Editing a nanobody against General stress protein 26

The target is General stress protein 26 from Bacteroidota: MSTKNLYNKEAIDKLKELVEDARFCMMSTILSGQTPLLARPMTVQEVDDEGTLWFFSSKDGDQEYKVNTNSDMQLFFSNTDKQEYLSIYGKATIHTDKETIEKHWSKMADGWFDGKNDPNITVIAIHPEDIKYWETKHGKWMSSALLLYSALTGDDEVNPGISGKLKI

The starting nanobody, numbered sequentially rather than by an antibody scheme: DVQLVESGGGVVQPGGSLRLSCVASGYTSGIYKMGWYRQAPGKEREKVAHISTRGDTSYADSAKGRFTISRDESKNTVYLQMNSLRPEDTAAYYCRAYDLNLGVDYWGQGTLVTVSS

The predicted pose of the binder on its target:
């Protein structure tokens, strides 16, 4: 496993790529004394040019999962088909203002809400502070082909993947 | 994975009543809203009523004053009480559920309502 840390714009571009490939994560609030952890699946609406991850949520869901502004959050993304994984620690901010909701409004949700004025809608922003990633250099299909090649030829130089930090 | 099962459809005379039920099972903790849609032969599927987990309701104009959507205490069963039924209410009625966090729609298989003499 090779190590490759990425920085700034390159880190944000990689984050966007890996989040888009996985689409959803398990989101957990880190709380002292909470056993088991409160975790739920969440779909990312957007990763912006500052590396902030944006999610649709509701006041009831945020209360149930104890998500508040400045909450410590842990996110895990997984794409088994591409062998891509993310571990993200960061801080949450909760947004209820109309302007922020409109900015992130999903067309898929239009039929369910009374427009953008539903008082129960929130938007969660996750501001990353620590990001670890894992991926394969060649994708799952190509990595399988390289593993088969190594098995047939006895060549042990198959390079199965990359991991590192994304510093933004 | 969410599964929706409707029941309560049938044949009724004009002016009659029916109560439809929809039971959601599987992973339901992300379900934000549930509702009823209907499709008459040769027509497009249309909204009838929605209900949120908080109990907020909305109705299509054709349903207002005659139909009532409600949900049980567990919030995984939704009802449509249909009163003063008319022949134009004849349709297949479908349950729909939305997971806000995942951005996913779920549909049931439907239950047939026939209003005729």

All structures and outcomes here are computed, with effects on binding inferred from the scores of predicted complexes rather than measured.

The first variant changes the nanobody's tyrosine 27 to asparagine, leucine 102 to alanine and aspartate 105 to glutamate. It is far inferior by the score to the starting design, our initial template, and has no reliable pose. In the template, Tyr27 rests on the target's Pro41, Leu102 covers its Pro41 and Met42, and Asp105 hydrogen bonds to its Trp112. Shrinking the first two side chains plausibly costs nonpolar contact.

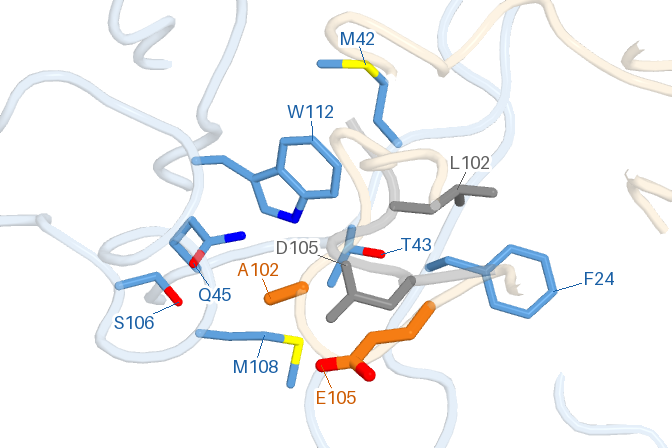
Leucine 102 to alanine and aspartate 105 to glutamate, overlaid on the template's pose near target Met42, Thr43 and Trp112, with old side chains gray, new ones orange and the target blue. Only one of the repeated predictions is pictured each time, with dashes for its possible hydrogen bonds; the text counts only contacts that most of the models share.

Tyrosine 27 to isoleucine, tyrosine 32 to lysine and leucine 102 to histidine give an inferior score, again without a dependable pose. Tyr32 in CDR1 lies against the target's Ser58, Phe113 and Asn120 and hydrogen bonds to its Asp118. Lysine might complement that acid, but histidine is a more polar partner than leucine for the target's Pro41 and Met42.

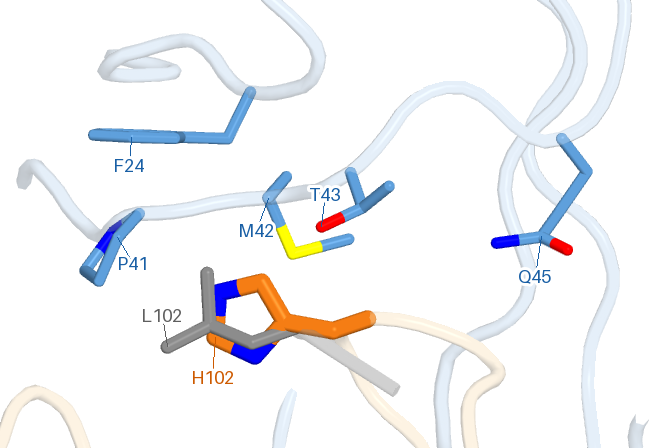
Leucine 102 to histidine, with target Phe24, Pro41 and Met42.

Next come tyrosine 32 to aspartate, tyrosine 98 to arginine and glycine 103 to serine. The variant is superior by the score and becomes the template. Tyr98 in CDR3 packed against the target's Ala109, Trp112 and Phe113; arginine keeps the tryptophan contact and adds a salt bridge to Asp118. Ser103 hydrogen bonds to the target's Gln45, where glycine only grazed Met108. These gains may outweigh placing Asp32 near the like charge of the target's Asp118.

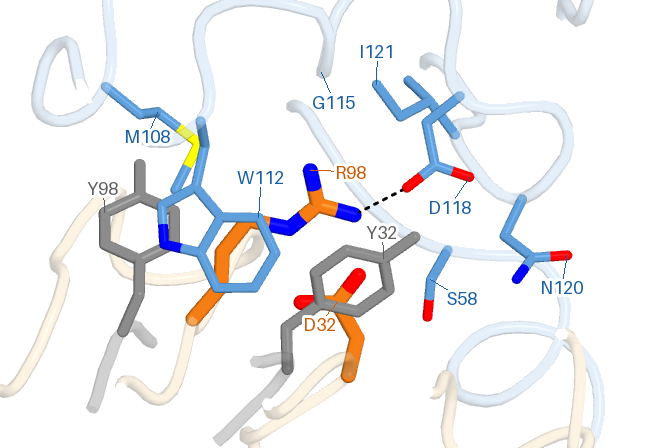
Tyrosine 98 to arginine and tyrosine 32 to aspartate, with target Trp112, Asp118 and Asn120.

With methionine 34 to valine, aspartate 56 to histidine and valine 104 to tryptophan, the score is far inferior and the pose uncertain. Asp56 in CDR2 had hydrogen bonded to the target's Asn120, while the other two residues hardly reached the target. Losing that bond or accommodating a bulky tryptophan could be responsible.

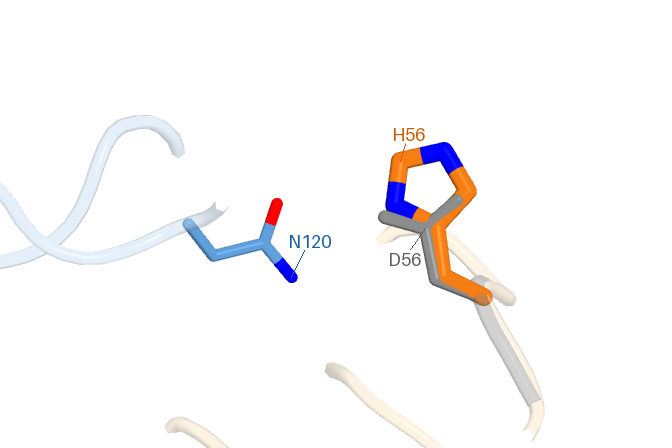
Aspartate 56 to histidine, overlaid on the template's pose beside target Asn120.

Changing serine 52 to threonine, arginine 54 to tyrosine and aspartate 99 to phenylalanine proves far inferior by the score, with no convincing placement. The template's Arg54 forms a salt bridge with the target's Asp60, which tyrosine cannot reproduce. Ser52 is peripheral and Asp99 has no stable contact, so their edits could act through loop shape.

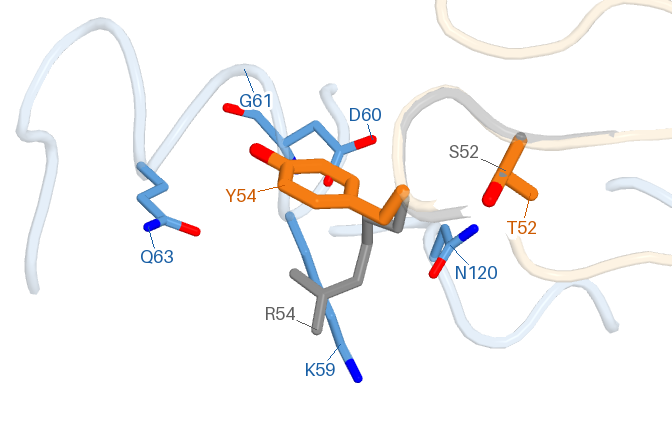
Arginine 54 to tyrosine and serine 52 to threonine, overlaid on the template's pose near target Asp60 and Asn120.

A variant with aspartate 32 to threonine, leucine 100 to tyrosine and aspartate 105 to threonine scores as far inferior and cannot be docked with confidence. It removes the acid near the target's Asp118, but also the one bonded to its Trp112. Leu100 fits against the target's Ser57 and Ile121, where tyrosine may be too large.

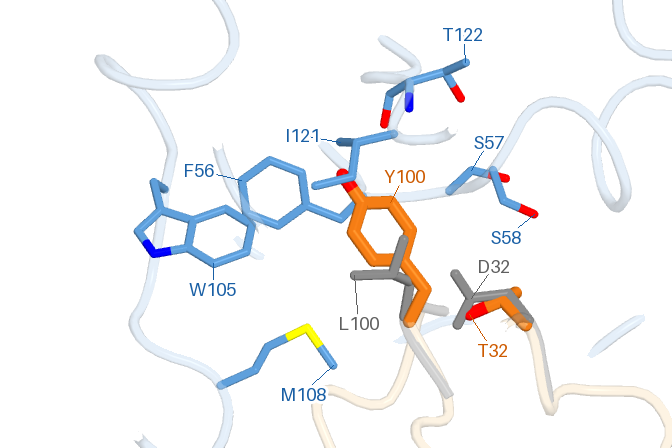
Leucine 100 to tyrosine and aspartate 32 to threonine, overlaid on the template's pose near target Phe56, Ser57 and Ile121.

Lysine 33 to asparagine, histidine 50 to aspartate, leucine 100 to tryptophan and aspartate 105 to serine together are far inferior by the score, and the pose is unresolved. Lys33, His50 and Asp105 all touched the target's Trp112, and Lys33 also paired with its Asp118. Much of that patch changes at once, while position 100 receives a still larger ring.

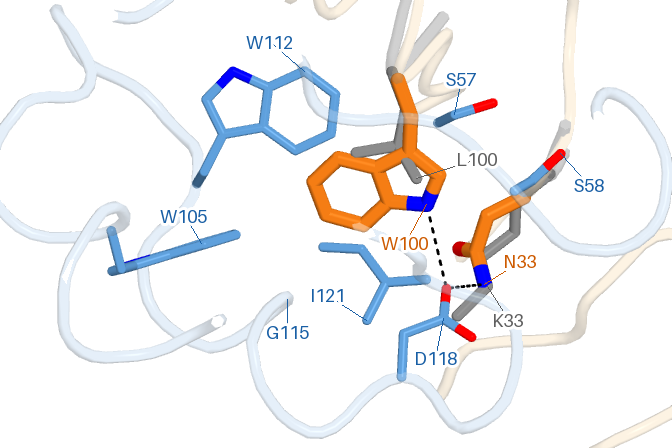
Leucine 100 to tryptophan and lysine 33 to asparagine, with target Trp112, Asp118 and Ile121.

Lysine 33 to arginine, leucine 102 to asparagine and serine 103 to alanine yield a far inferior score and no trustworthy complex. Arginine preserves the charge, so the likelier costs lie in CDR3: asparagine puts a polar amide against the target's Pro41 and Met42, and alanine lacks the hydroxyl that reached its Gln45.

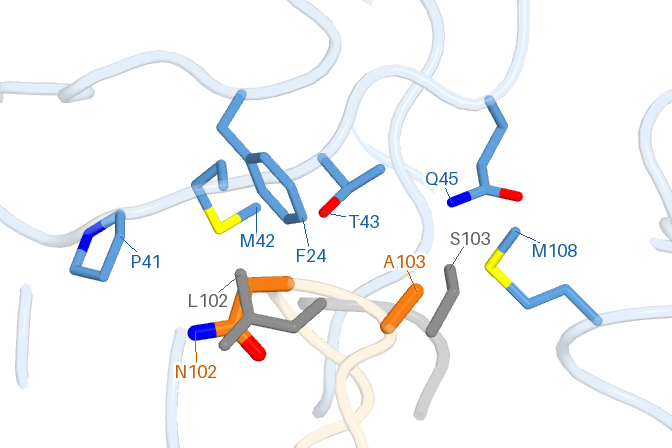
Leucine 102 to asparagine and serine 103 to alanine, with target Pro41, Met42 and Gln45.

The combination of tyrosine 27 to methionine, arginine 98 to leucine and aspartate 105 to tryptophan is far inferior by the score. No reliable pose emerges, but leucine cannot make the salt bridge to the target's Asp118, and tryptophan replaces a small hydrogen bond acceptor beside its Trp112 with a bulky ring.

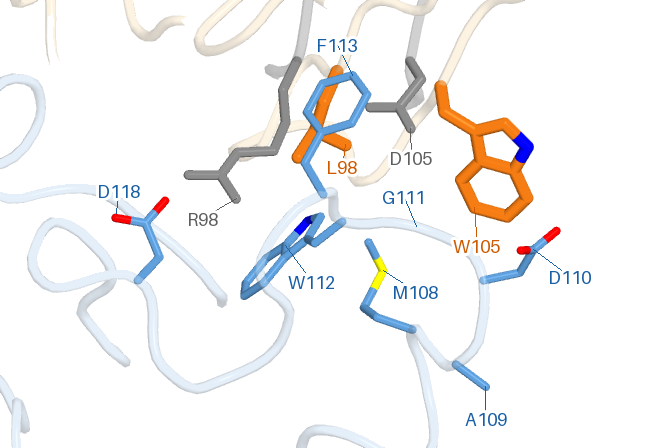
Arginine 98 to leucine and aspartate 105 to tryptophan, with target Trp112, Phe113 and Asp118.

For serine 52 to aspartate, leucine 100 to tyrosine and leucine 102 to phenylalanine, the score is far inferior and the placement doubtful. Both CDR3 leucines lie against the target's strands, where rigid rings may fit poorly. The new aspartate also brings negative charge toward an already acidic part of the target.

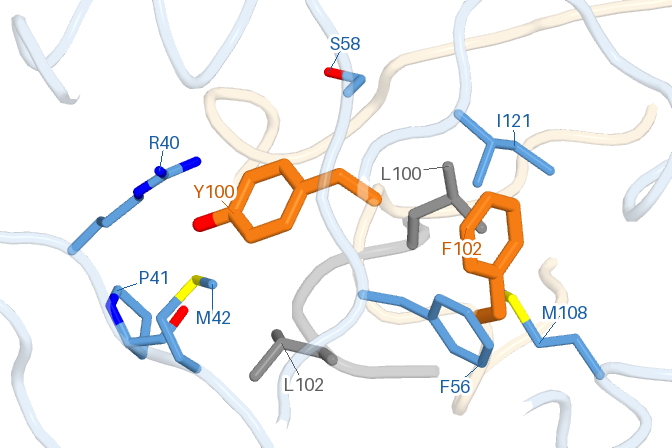
Leucine 100 to tyrosine and leucine 102 to phenylalanine, overlaid on the template's pose near target Pro41, Met42 and Ile121.

Lysine 33 to alanine, leucine 100 to isoleucine and asparagine 101 to glutamate make a variant superior by the score, which becomes the template. Glu101 turns a hydrogen bond with the target's Arg40 into a salt bridge and keeps the backbone pairing with its Thr43. Ile100 adds the target's Phe56 to its contacts with Ser57 and Ile121. Ala33 gives up the lysine's salt bridge but packs against the target's Trp112 and Phe113, and Asp32 no longer crowds the target's Asp118. Better charge matching and snug packing may both contribute.

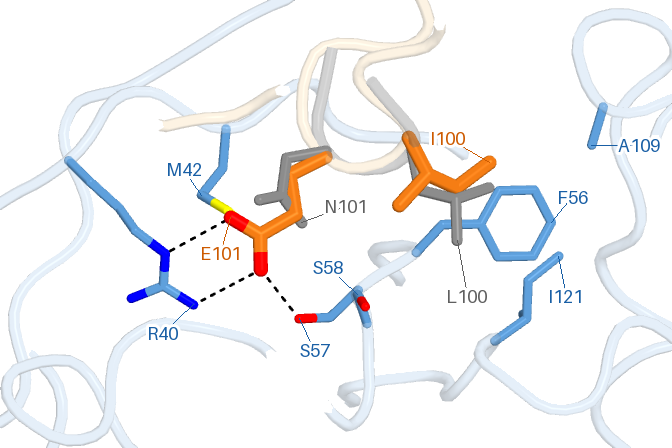
Asparagine 101 to glutamate and leucine 100 to isoleucine, with target Arg40, Phe56 and Ile121.

Tyrosine 27 to glutamate, threonine 53 to alanine, threonine 57 to tyrosine and alanine 97 to glycine come out inferior by the score. These positions had marginal contact at most, and none of the replacements holds the target steadily. The effect may be indirect: Ala33 loses the target's Trp112, and the nanobody's Asp56 now lies near the like charge of the target's Asp118.

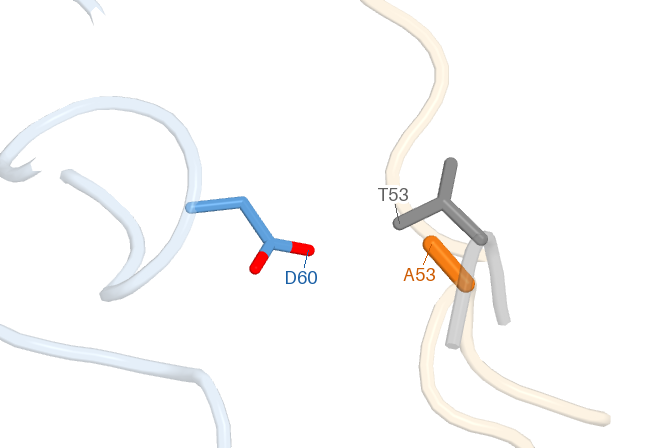
Threonine 53 to alanine, with target Asp60.

Changing alanine 33 to asparagine, threonine 53 to serine and serine 103 to alanine gives an inferior score. The pose shifts, and both position 33 and His50 lose their packing on the target's Trp112 and Phe113. Ala103 trades the hydrogen bond to the target's Gln45 for a backbone bond to its Trp112. Ser53 gains a bond to the target's Asp60, apparently too little to compensate.

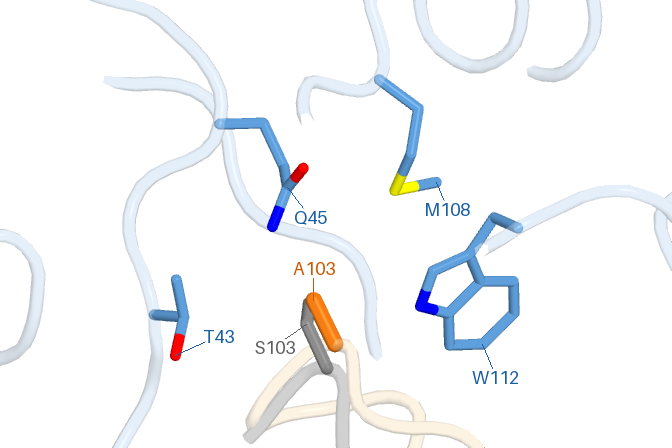
Serine 103 to alanine, with target Thr43, Gln45 and Trp112.

With glutamate 101 to leucine, leucine 102 to arginine and aspartate 105 to leucine, the variant is far inferior by the score and finds no credible pose. Leucine cannot pair with the target's Arg40, and the new arginine puts positive charge near that residue, on a nonpolar spot. This probably inverts the pattern the surface favors.

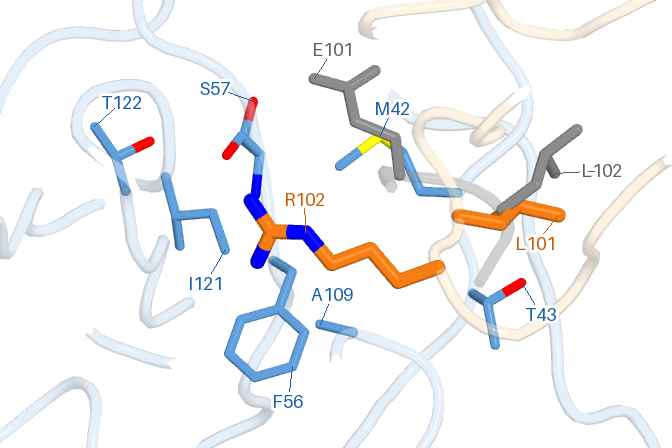
Glutamate 101 to leucine and leucine 102 to arginine, overlaid on the template's pose near target Met42, Thr43 and Phe56.

Tyrosine 27 to proline, aspartate 56 to threonine and leucine 102 to isoleucine score as far inferior, leaving the pose undetermined. Tyr27 and Asp56 contribute little contact in this template. Isoleucine branches close to the backbone and might disturb the main-chain bond from position 102 to the target's Thr43, though proline could equally distort CDR1.

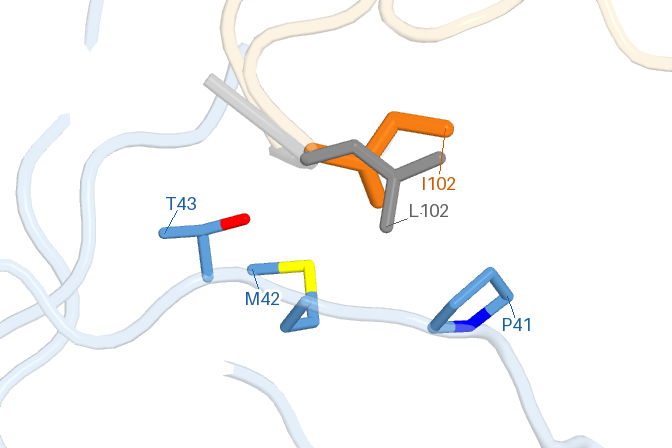
Leucine 102 to isoleucine, with target Pro41, Met42 and Thr43.

Serine 52 to tyrosine, arginine 54 to isoleucine and aspartate 56 to threonine, all in CDR2, are superior by the score and give a new template with a shifted pose. Where serine touched the target's Phe113, Tyr52 spans its Asp118, Pro119 and Asn120 and hydrogen bonds to Asp114. Ile54 surrenders the salt bridge to the target's Asp60 but packs on Asp60, Pro119 and Asn120, and Thr56 settles on that proline too. The nanobody's His50 and Ser58 also bond to the target's Asp114. This broader hold on the loop seems to outweigh lost packing on the target's Trp112.

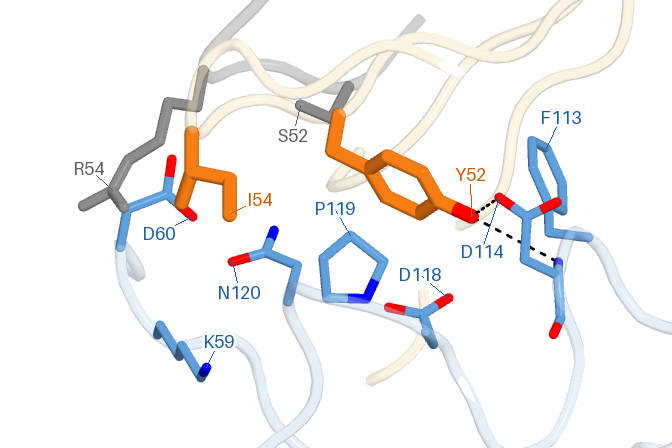
Serine 52 to tyrosine and arginine 54 to isoleucine, with target Asp60, Asp114, Pro119 and Asn120.

Threonine 53 to serine, serine 58 to asparagine, valine 104 to methionine and aspartate 105 to serine produce a superior score, and the template takes up all four. Ser53 keeps threonine's hydrogen bonds to the target's Asp60 and Asn120, while Asn58 adds packing to the existing bond with its Asp114. Met104 and Ser105 make no lasting contact, so the aspartate's bond to the target's Trp112 is dispensable here. Elsewhere, Leu102 reaches the target's Phe24 and Arg96 bonds to the backbone of its Gly111, though Glu101 nears its Asp62. No single edit can be credited.

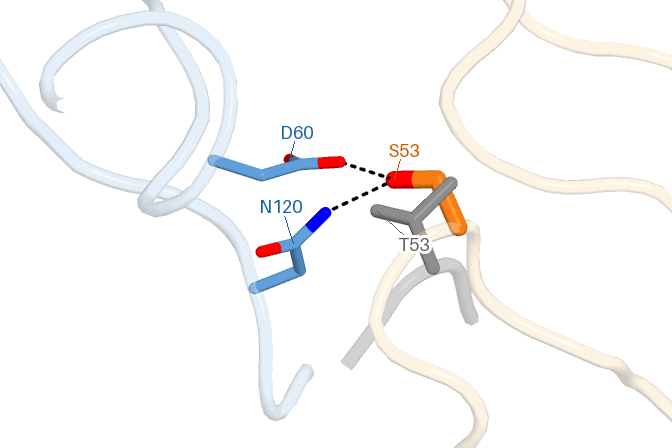
Threonine 53 to serine, with target Asp60 and Asn120.

Tyrosine 27 to asparagine, glycine 35 to aspartate and isoleucine 54 to leucine are far inferior by the score. Leu54 keeps the target's Asp60 but loses Pro119 and Asn120, and neither Asn27 nor Asp35 makes steady contact. The pose shifts, Ala33 leaves the target's Phe113, and His50 and Tyr52 each lose a bond to its Asp114. An acid at a probably enclosed glycine position may matter as much as the altered branching at 54.

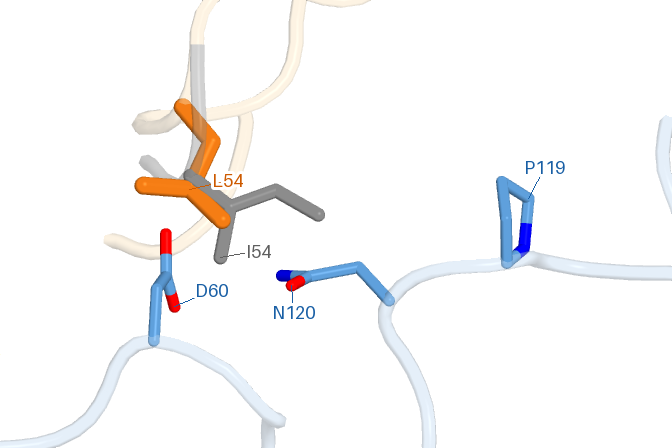
Isoleucine 54 to leucine, with target Asp60, Pro119 and Asn120.

The best design is the template that acquired Ser53, Asn58, Met104 and Ser105. It retains Asp32, Ala33, Tyr52, Ile54, Thr56, Arg98, Ile100, Glu101 and Ser103 from earlier variants, is far superior by the score to the start, and has a confidently predicted interface.

Its sequence is: DVQLVESGGGVVQPGGSLRLSCVASGYTSGIDAMGWYRQAPGKEREKVAHIYSIGTTNYADSAKGRFTISRDESKNTVYLQMNSLRPEDTAAYYCRARDIELSMSYWGQGTLVTVSS

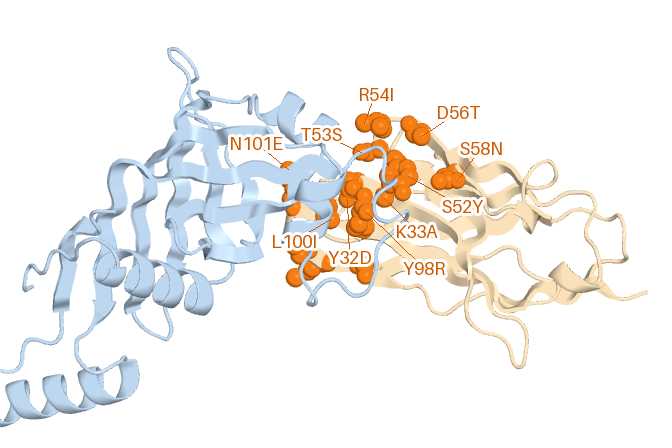
The whole final complex, with the target pale blue, the nanobody pale orange and side chains that differ from the start as orange spheres.

On the target's strands, the predictions favor a CDR3 with a compact aliphatic residue at 100 against Phe56, Trp105 and Ile121, glutamate at 101 for Arg40, leucine at 102 over Phe24, Pro41 and Met42, and serine at 103 for Gln45. The backbone at 101 and 102 should stay paired with the target's Thr43.

On the target's loop, they favor small Ala33 against Phe113, Arg96 bonding to the backbone of Gly111 and Trp112, and Arg98 opposite Asp118. The target's Asp114 takes hydrogen bonds from the nanobody's His50, Tyr52 and Asn58 and a salt bridge from framework Lys47. Tyr52, Ile54 and Thr56 cover the target's Pro119, and a small hydroxyl side chain at 53 links its Asp60 and Asn120.

The predictions argue against aromatic residues at 100, replacing Leu102, removing the charges at 98 and 101 or the hydroxyl at 103, and adding acids at 35, 50 or 52. Every variant carried several edits, so these are trends across combinations rather than isolated effects.